Researcher: A tryptophan in a loop near the target's C-terminus stands out at this site, beside strands bearing histidines and small hydrophobic side chains. The target is hydroxyisourate hydrolase from Pseudomonadota, possibly just one domain of it, and the binder is a helical miniprotein of 68 residues.

Target sequence: MATISSHILDSVRGNHAQGIRVDCFRKENADAGAVAPIFSVFADASGRISETVEFDPESDQQFELVFYVAEYFAAFADNVETLQIMPEIVVRVALPEPDTRYHLPLVLSPHSYTLWWSGVPSI

Starting binder: MTKDEIIDVVIARKLARIYVRLAAAAANGSKEAREQVLAEARAIPEKYKDRPKPNRIFDLLMEEFEAQ

In silico complex, binder last:
């Protein structure tokens, strides 16, 4: 089992990106079509997700995280007429070790994002 | 660039500077340098509390900085 976590911040509003949807897919299933995500969650009130994924020793442990940026910004009453050419952010990750937390903070706006891997607390 | 785009660049620049300085403090084994960087990061929102909210991001990110 491995843990994928994030802390997502909205630079436009200067707050946590509460309610942004995040999906996770195994890479080998990303092009198969009609495959459900491993998880589909909304960031909590502090802009956080933390989800466990199964560690399959016969797989390359590659996943895609999808952050639905346009969906998030569209929910606000004052969001009008912003050209959005990045409707989602897709991050492919390789998670080689089980029992490990992979933390990926994200600061985002309609115009840009900054994502990084900020180290993994040991279990 | 629009005002929002300029603010995004400022956020990205300050964020990168904080992490570079935290890495340097770790490389030198300097707890004093680390605490100085954290103190400066913590002061960013206070310095601009009468200004537009984008600098609040650094207050919300303090947990990430402290985990480095």
């Amino acid at each position: 089992m491995a843990t994928i976590s994030s802390h997502i911040l909205d630079s436009v509003r200067g707050n946590h990106a509460q309610g942004i949807r995040v999906d996770c897919f195994r890479k080998e299933n990303a092009d198969a079509g009609a495959v459900a995500p491993i998880f589909s969650v909304f960031a909590d009130a502090s802009g956080r997700i933390s989800e466990t994924v199964e560690f399959d020793p016969e797989s390359d442990q590659q996943f895609e995280l999808v952050f639905y940026v346009a969906e998030y910004f569209a929910a606000f009453a004052d969001n009008v007429e912003t050209l959005q050419i990045m409707p989602e952010i897709v991050v492919r990750v390789a998670l080689p070790e089980p029992d490990t937390r992979y933390h990926l903070p994200l600061v985002l706006s309609p115009h840009s994002y900054t994502l990084w891997w900020s180290g993994v607390p040991s279990i | 660039m629009t005002k929002d785009e300029i603010i995004d660049v400022v956020i990205a620049r300050k964020l990168a500077r904080i992490y570079v300085r935290l890495a340097a403090a770790a490389a030198n084994g300097s707890k004093e340098a680390r605490e100085q960087v954290l103190a400066e990061a913590r002061a960013i929102p206070e310095k601009y509390k009468d200004r537009p909210k984008p600098n609040r991001i650094f207050d919300l990110l303090m947990e990430e900085f402290e985990a480095q």

Modeller: Every structure and binding effect here is a prediction, not an experimental finding. Each trial changes the best design so far and is compared with it.

Researcher: How does D8T affect complex formation?

Modeller: It is predicted to be disfavoured. Asp8, in the binder's first helix, hydrogen-bonds to the target's Ser11, Ser109 and Ser112. Threonine is uncharged and may serve that cluster of hydroxyls less well, though the variant has no reliable placement to confirm this. Asp8 stays.

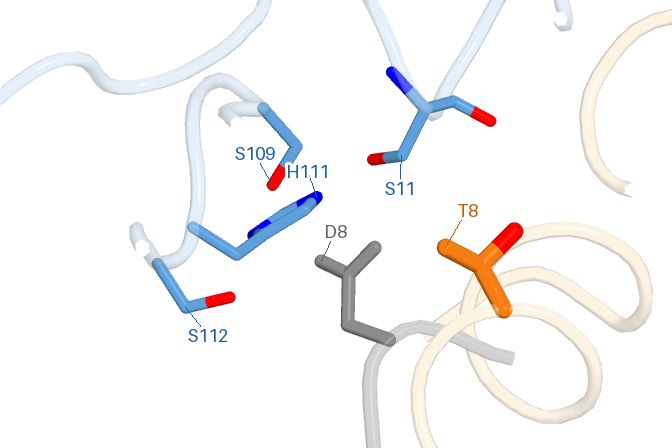
D8T laid onto the earlier pose near the target's Ser11, Ser109 and Ser112, with the old side chain gray, the new one orange and target residues blue. Dashes in these pictures mark polar contacts in a single prediction; only those that persist from model to model count as bonds in the text.

Researcher: Is L15W likely to hurt the interaction?

Modeller: Yes, it likely does. The binder's Leu15, also in the first helix, rests against the target's Thr114 and Trp116. An indole may be too bulky there, but the variant's position on the target is uncertain. Leucine remains.

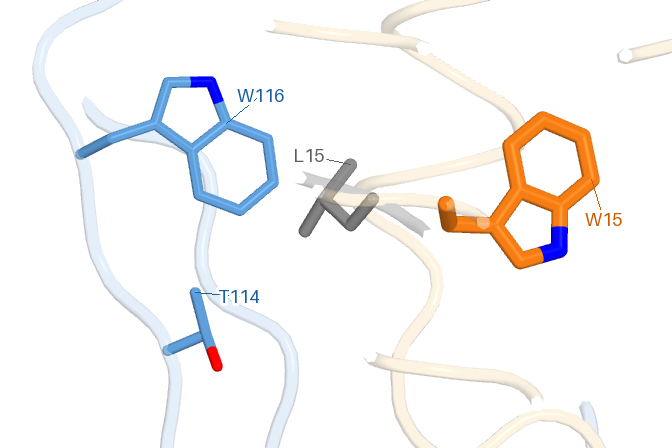
L15W laid onto the earlier pose, with the target's Thr114 and Trp116.

Researcher: What is L60F+E63F+Q68Y likely to do to binding?

Modeller: Likely diminish it. In the binder's third helix, Leu60 lies against the target's Leu9, Asn15 and His16, and Glu63 forms a salt bridge with its Arg48. The binder's terminal Gln68 only grazes the target's Ser118. The aromatic rings add bulk and remove a charge pair, but no dependable pose emerges and the blame cannot be divided. None is kept.

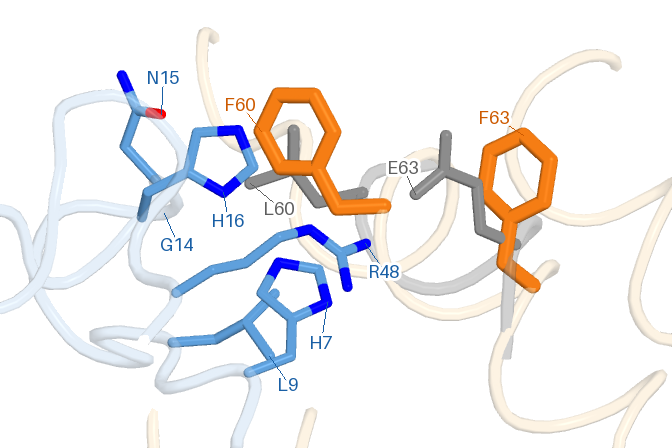
L60F and E63F, with the target's Leu9, Asn15, His16 and Arg48.

Researcher: True or false: L61P changes binding very little.

Modeller: False; predicted binding deteriorates sharply. The binder's Leu61 touches both Leu9 and Trp116 of the target. Proline takes away that hydrophobic reach and lacks the backbone NH a helix needs, so it plausibly distorts the third helix. The variant cannot be placed with confidence and is dropped.

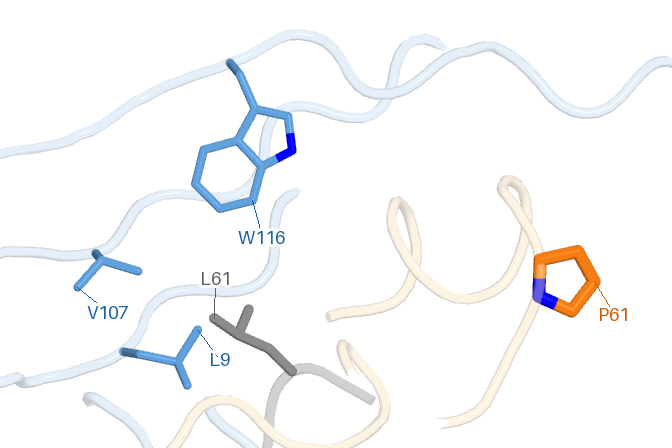
L61P laid onto the earlier pose, with the target's Leu9, Val107 and Trp116.

Researcher: Your verdict on I57Y+L60Y+L61I: tighter, looser or the same?

Modeller: Looser, as modelled. All three original binder residues gather around the target's Leu9, with Ile57 also meeting its Ser11 and Gly14. Two tyrosines and a shifted branch point may spoil that close aliphatic fit, although there is no trustworthy pose to inspect. The starting design stands.

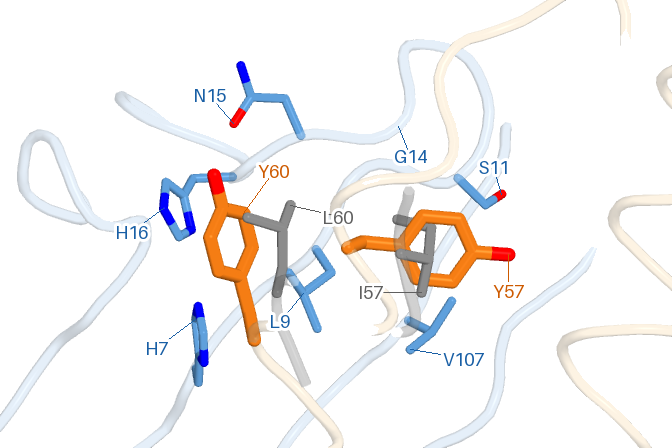
I57Y and L60Y, with the target's Leu9, Ser11, Gly14, Asn15 and His16.

Researcher: What does P54S mean for complex formation?

Modeller: It is predicted to be about unaffected. Pro54, early in the binder's third helix, just brushes the target's Ser11, and serine makes no lasting contact. The binder does shift: its Asp8 loses hydrogen bonds to the target's Ser11 and Ser109, while its Val9 reaches Ser11 and its Met1 replaces Glu5 against the target's His111. Gains and losses seem to cancel, and Pro54 stays.

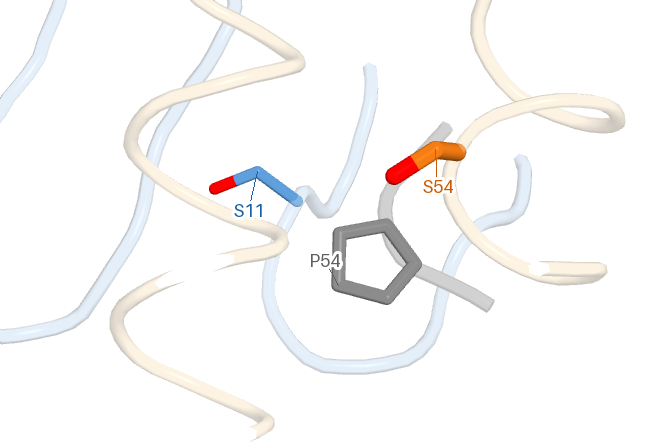
P54S beside the target's Ser11.

Researcher: Would D8K+L15I+R56Q hurt the interaction?

Modeller: Yes, it likely hurts badly. Lysine puts a long, positive side chain where the binder's Asp8 bonds to the target's serines. The other changes alter binder residues lying against the target's Thr114 and Trp116, and its Gly14. Without a credible pose, no single cause can be named. All are discarded.

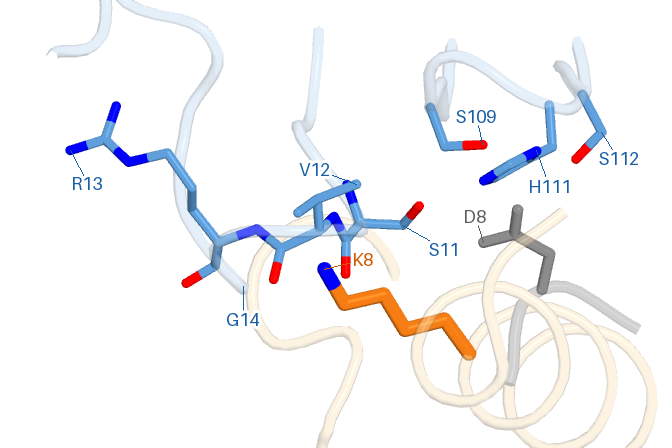
D8K laid onto the earlier pose, with the target's Ser11, Ser109, His111 and Ser112.

Researcher: What should I57E+L60P+E64I do to binding?

Modeller: Likely diminish it greatly. The binder gets a charge beside the target's hydrophobic Leu9 and a proline within its third helix. It also gives up Glu64, which hydrogen-bonds to the target's His7 and His103 and pairs with its Arg48. Any of these could be costly, and the docking is too uncertain to separate them. None carries forward.

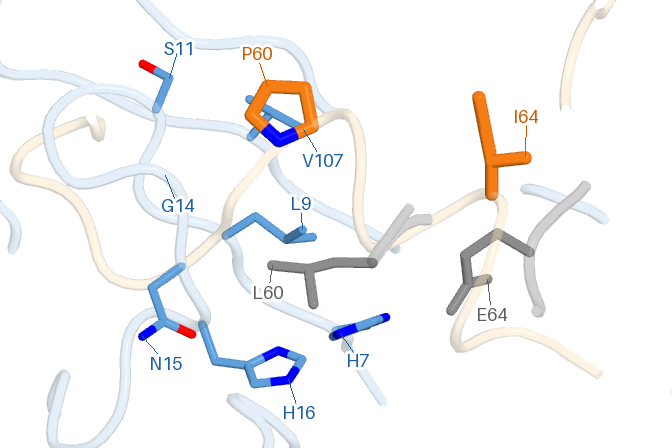
E64I and L60P laid onto the earlier pose, with the target's His7, Leu9, Asn15 and His16.

Researcher: True or false: Y19F makes little difference to binding.

Modeller: False; predicted binding improves greatly. Tyr19, in the binder's first helix, both touches and hydrogen-bonds to the target's Trp116. Phenylalanine keeps only the ring contact, and the binder shifts. Its Val9 now meets the target's Ser11 and Val12, while its Asp8 lets go of Ser11 and Ser109. Removing the hydroxyl may allow a better seating, but P54S shifts similarly without benefit, so the contacts do not fully explain the gain. This becomes the best design so far.

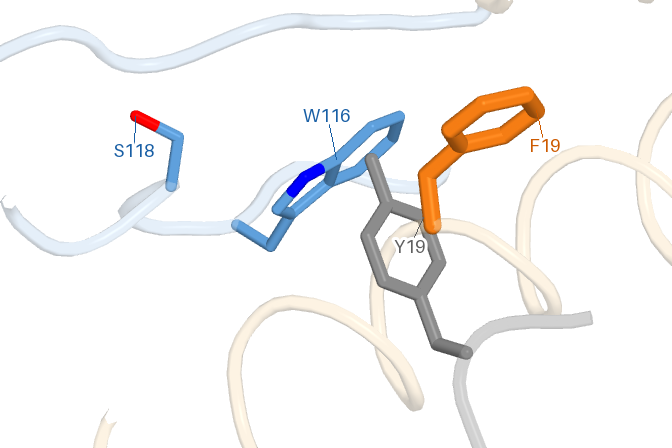
Y19F, with the target's Trp116 and Ser118.

Researcher: Tighter, looser or the same with V9I+F19L+E64T?

Modeller: Much looser, by prediction. The binder's Ile9 keeps the target's Ser11 and Ser109 but loses Val12, and its Leu19 still reaches the target's Trp116 and adds Ile123. Its Thr64 loses both target histidines and trades the Arg48 salt bridge for a hydrogen bond. Losing that polar network is a plausible cause, though it is not tested alone. The set is dropped.

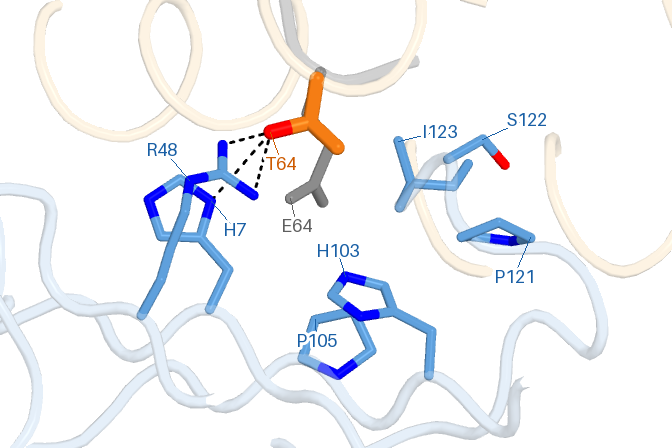
E64T, with the target's His7, Arg48, His103 and Ser122.

Researcher: How does complex formation fare with R13M+V20A+Q36R?

Modeller: It is predicted to be favoured. The binder's Arg13 hardly reaches the target's Ser112 and Thr114, whereas methionine settles against Val107, Leu108 and Tyr113. A flexible, nonpolar chain should suit that patch better than a charged one. The binder's Ala20 still touches the target's Trp116, and position 36, in the second helix, has no stable target contact before or after. Met13 is a tempting explanation, but the credit belongs to the set, and all three carry forward.

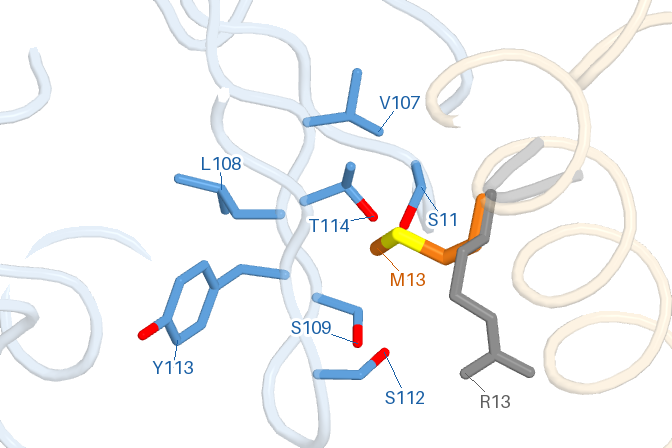
R13M, with the target's Val107, Leu108, Ser112, Tyr113 and Thr114.

Researcher: Is A12S+N28A+A67S likely to hurt?

Modeller: No, the interaction probably stays about the same. The binder's Ser12 sits against the target's Ser11 just as alanine does, and binder positions 28 and 67 make no persistent contact with either side chain. The best design so far is unchanged.

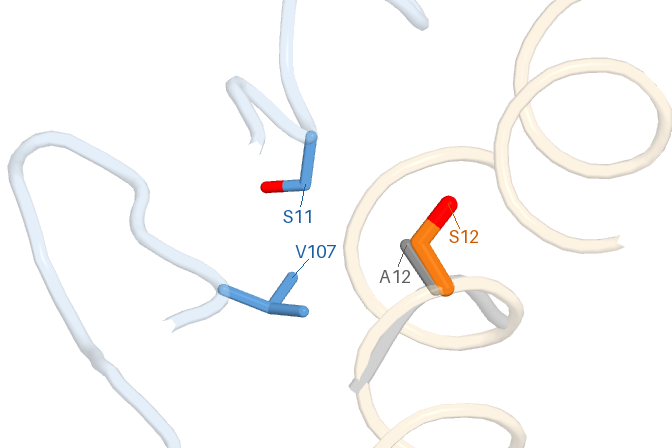
A12S, with the target's Ser11 and Val107.

Researcher: And what is A12S+A23Y+E64D likely to do?

Modeller: Likely enhance binding. The binder's Ser12 again touches the target's Ser11. The binder's Ala23 reaches only the target's Ser118, while tyrosine also spans Pro105 and Trp116, offering a broad face to their rings. The shorter Asp64 keeps the bonds to the target's His7, His103 and Arg48. Elsewhere, the binder's Lys53 gains a hydrogen bond to the backbone of the target's Val12, and its Gln68 gains one to the target's Arg101. A12S is neutral in other company, which points toward the remaining pair without separating them. All three are kept.

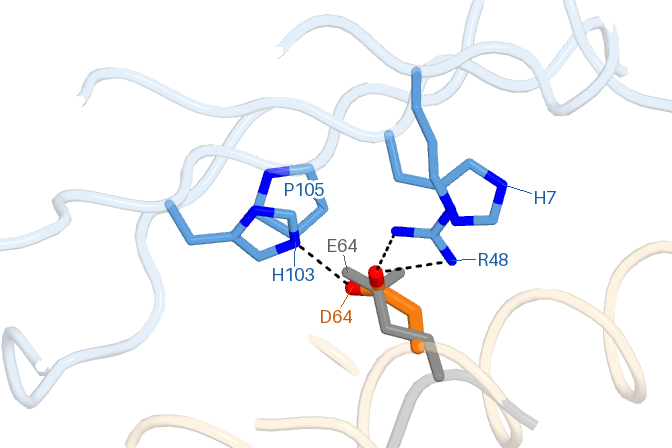
E64D, with the target's His7, Arg48, His103 and Pro105.

Researcher: True or false: S12D leaves binding nearly unchanged.

Modeller: False; predicted binding deteriorates. Aspartate keeps serine's contact with the target's Ser11 and adds a hydrogen bond to it. However, the binder's Met13 loses the target's Ser109, and its Arg56 loses Gly14. A larger, charged group may sit poorly in a space that accepts alanine or serine, costing more than the new bond returns. Ser12 stays.

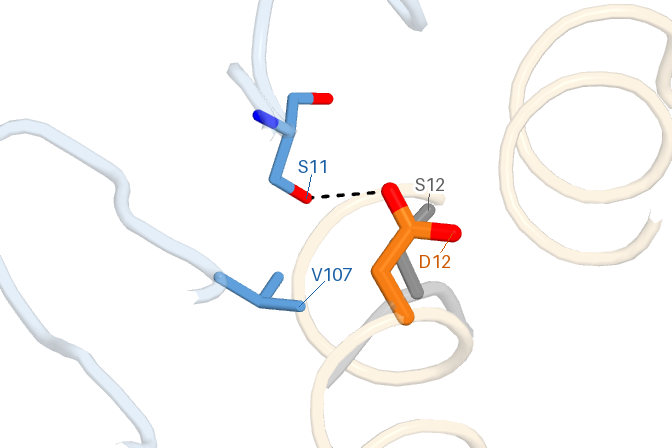
S12D, with the target's Ser11 and Val107.

Researcher: What is the verdict on I57L+L60A+Q68L?

Modeller: Looser, in the prediction. The binder's Leu57 keeps the target's Leu9 and Gly14 and adds Ser11. Its Ala60 holds Leu9 but no longer reaches Asn15 or His16, and its Leu68 gives up the target's Arg101 and His103. The binder's Arg56 gains hydrogen bonds to the target backbone, yet the losses appear to outweigh them. These changes are left behind.

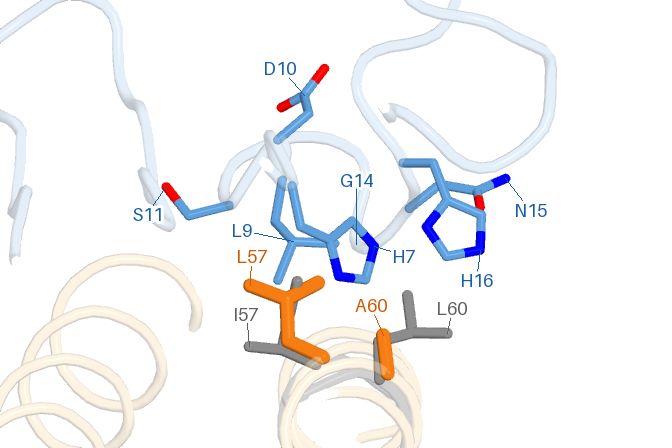
I57L and L60A, with the target's Leu9, Ser11, Gly14, Asn15 and His16.

Researcher: What happens to complex formation with M13F+A27Q+D64H?

Modeller: It is predicted to be strongly disfavoured. The binder's Phe13 keeps methionine's contacts and adds the target's Ser112 and Thr114. Its Gln27 hydrogen-bonds to the backbone of the target's Gly119, which alanine simply touches. Its His64 stays near the target's His7, His103 and Arg48, but loses the salt bridge and the His7 hydrogen bond, while the binder's Gln68 detaches. The missing carboxylate may matter more than the added contacts, though the changes are not isolated. None is adopted.

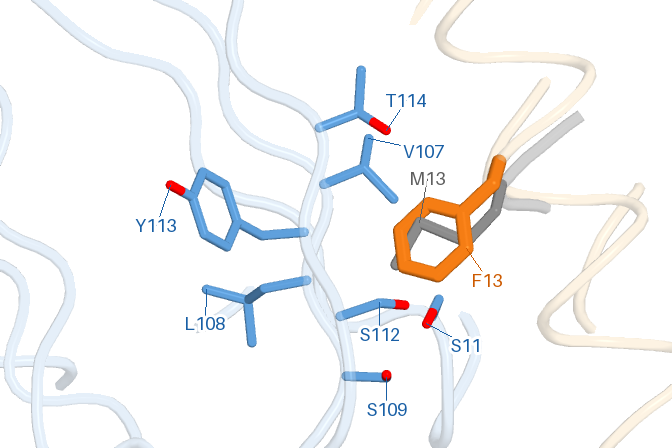
M13F, with the target's Val107, Leu108, Ser109, Ser112, Tyr113 and Thr114.

Researcher: Does R56Y stand to hurt the interaction?

Modeller: Yes, it likely hurts a great deal. The binder's Arg56 leans on the target's Gly14. With tyrosine, the two backbones hydrogen-bond and the residue touches the target's Asn15. But the binder's Lys53 loses its hold on the target's Val12 and Arg13, and its Tyr23 leaves the target's Pro105. The ring may reseat the binder unfavourably, although with other contacts also gained, the size of the drop is not well explained. Arg56 remains.

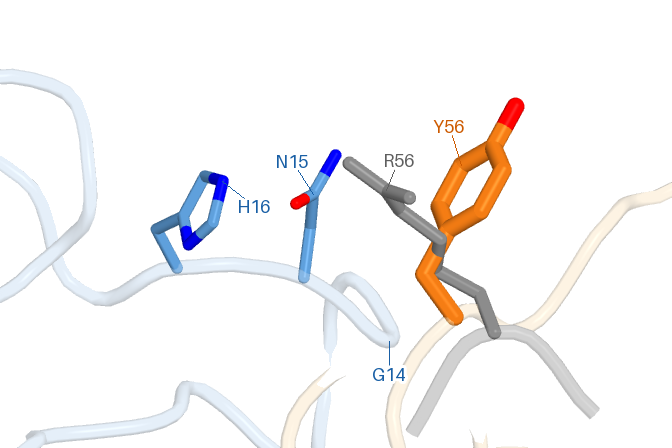
R56Y, with the target's Gly14, Asn15 and His16.

Researcher: What is M13Q+Y23S+R56H likely to do to binding?

Modeller: Likely diminish it severely. The binder's Gln13 replaces methionine's packing with hydrogen bonds to the target's Thr114 and Val107 backbone. Its Ser23 hydrogen-bonds to the target's Trp116, but no longer lies against that ring or Pro105. Its His56 contacts the target's Gly14 and Asn15 much as tyrosine does. Polar bonds seem a poor exchange for nonpolar coverage here, though position 56 could also be responsible. The set is rejected.

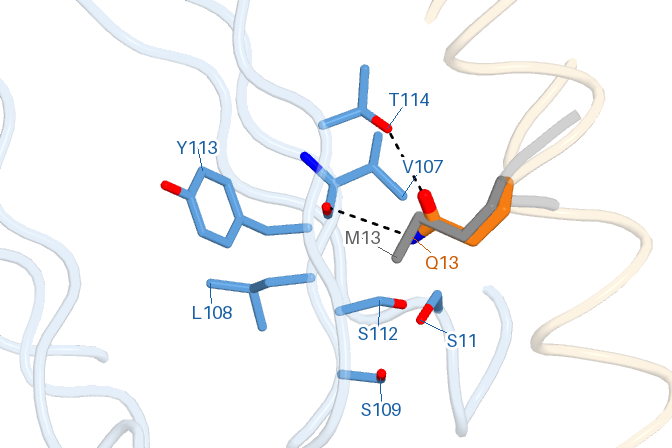
M13Q, with the target's Val107, Leu108, Ser109, Tyr113 and Thr114.

Researcher: Which design is best overall?

Modeller: The one carrying A12S+R13M+Y19F+V20A+A23Y+Q36R+E64D. It is predicted to bind far better than the start, with a confidently modelled interface.

Final binder: MTKDEIIDVVISMKLARIFARLYAAAANGSKEARERVLAEARAIPEKYKDRPKPNRIFDLLMEDFEAQ

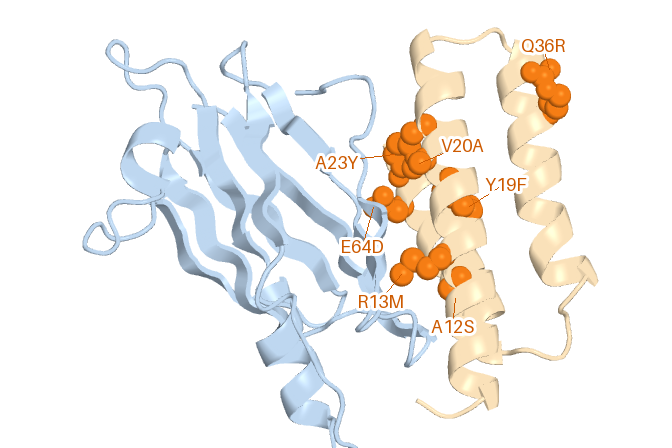
The final complex, with the target pale blue, the binder pale orange and side chains that differ from the start as orange spheres.

Researcher: So what does this target want from a binder?

Modeller: The predictions favour a largely nonpolar face on two helices, with polar anchors at its ends. On the binder's first helix, Val9 and a small, neutral residue at 12 meet the target's Ser11, and Met13 covers its Val107, Leu108 and Tyr113. The binder's Ala16, Ala20 and Tyr23 surround the target's Trp116. Phenylalanine is preferred to tyrosine at binder position 19, even though it is not among the final contacts.

On the third helix, aliphatic Ile57, Leu60 and Leu61 enclose the target's Leu9, and Lys53 and Arg56 lie along its Val12 to Gly14 stretch. A carboxylate at binder position 64 engages the target's His7, His103 and Arg48, with the binder's Gln68 reaching Arg101 nearby.

The predictions argue against proline within the third helix, aspartate at binder position 12 and tyrosine at 56. Less directly, since these come from combined changes, they discourage aromatic bulk around the target's Leu9, loss of the acid at 64, and trading nonpolar packing for extra hydrogen bonds.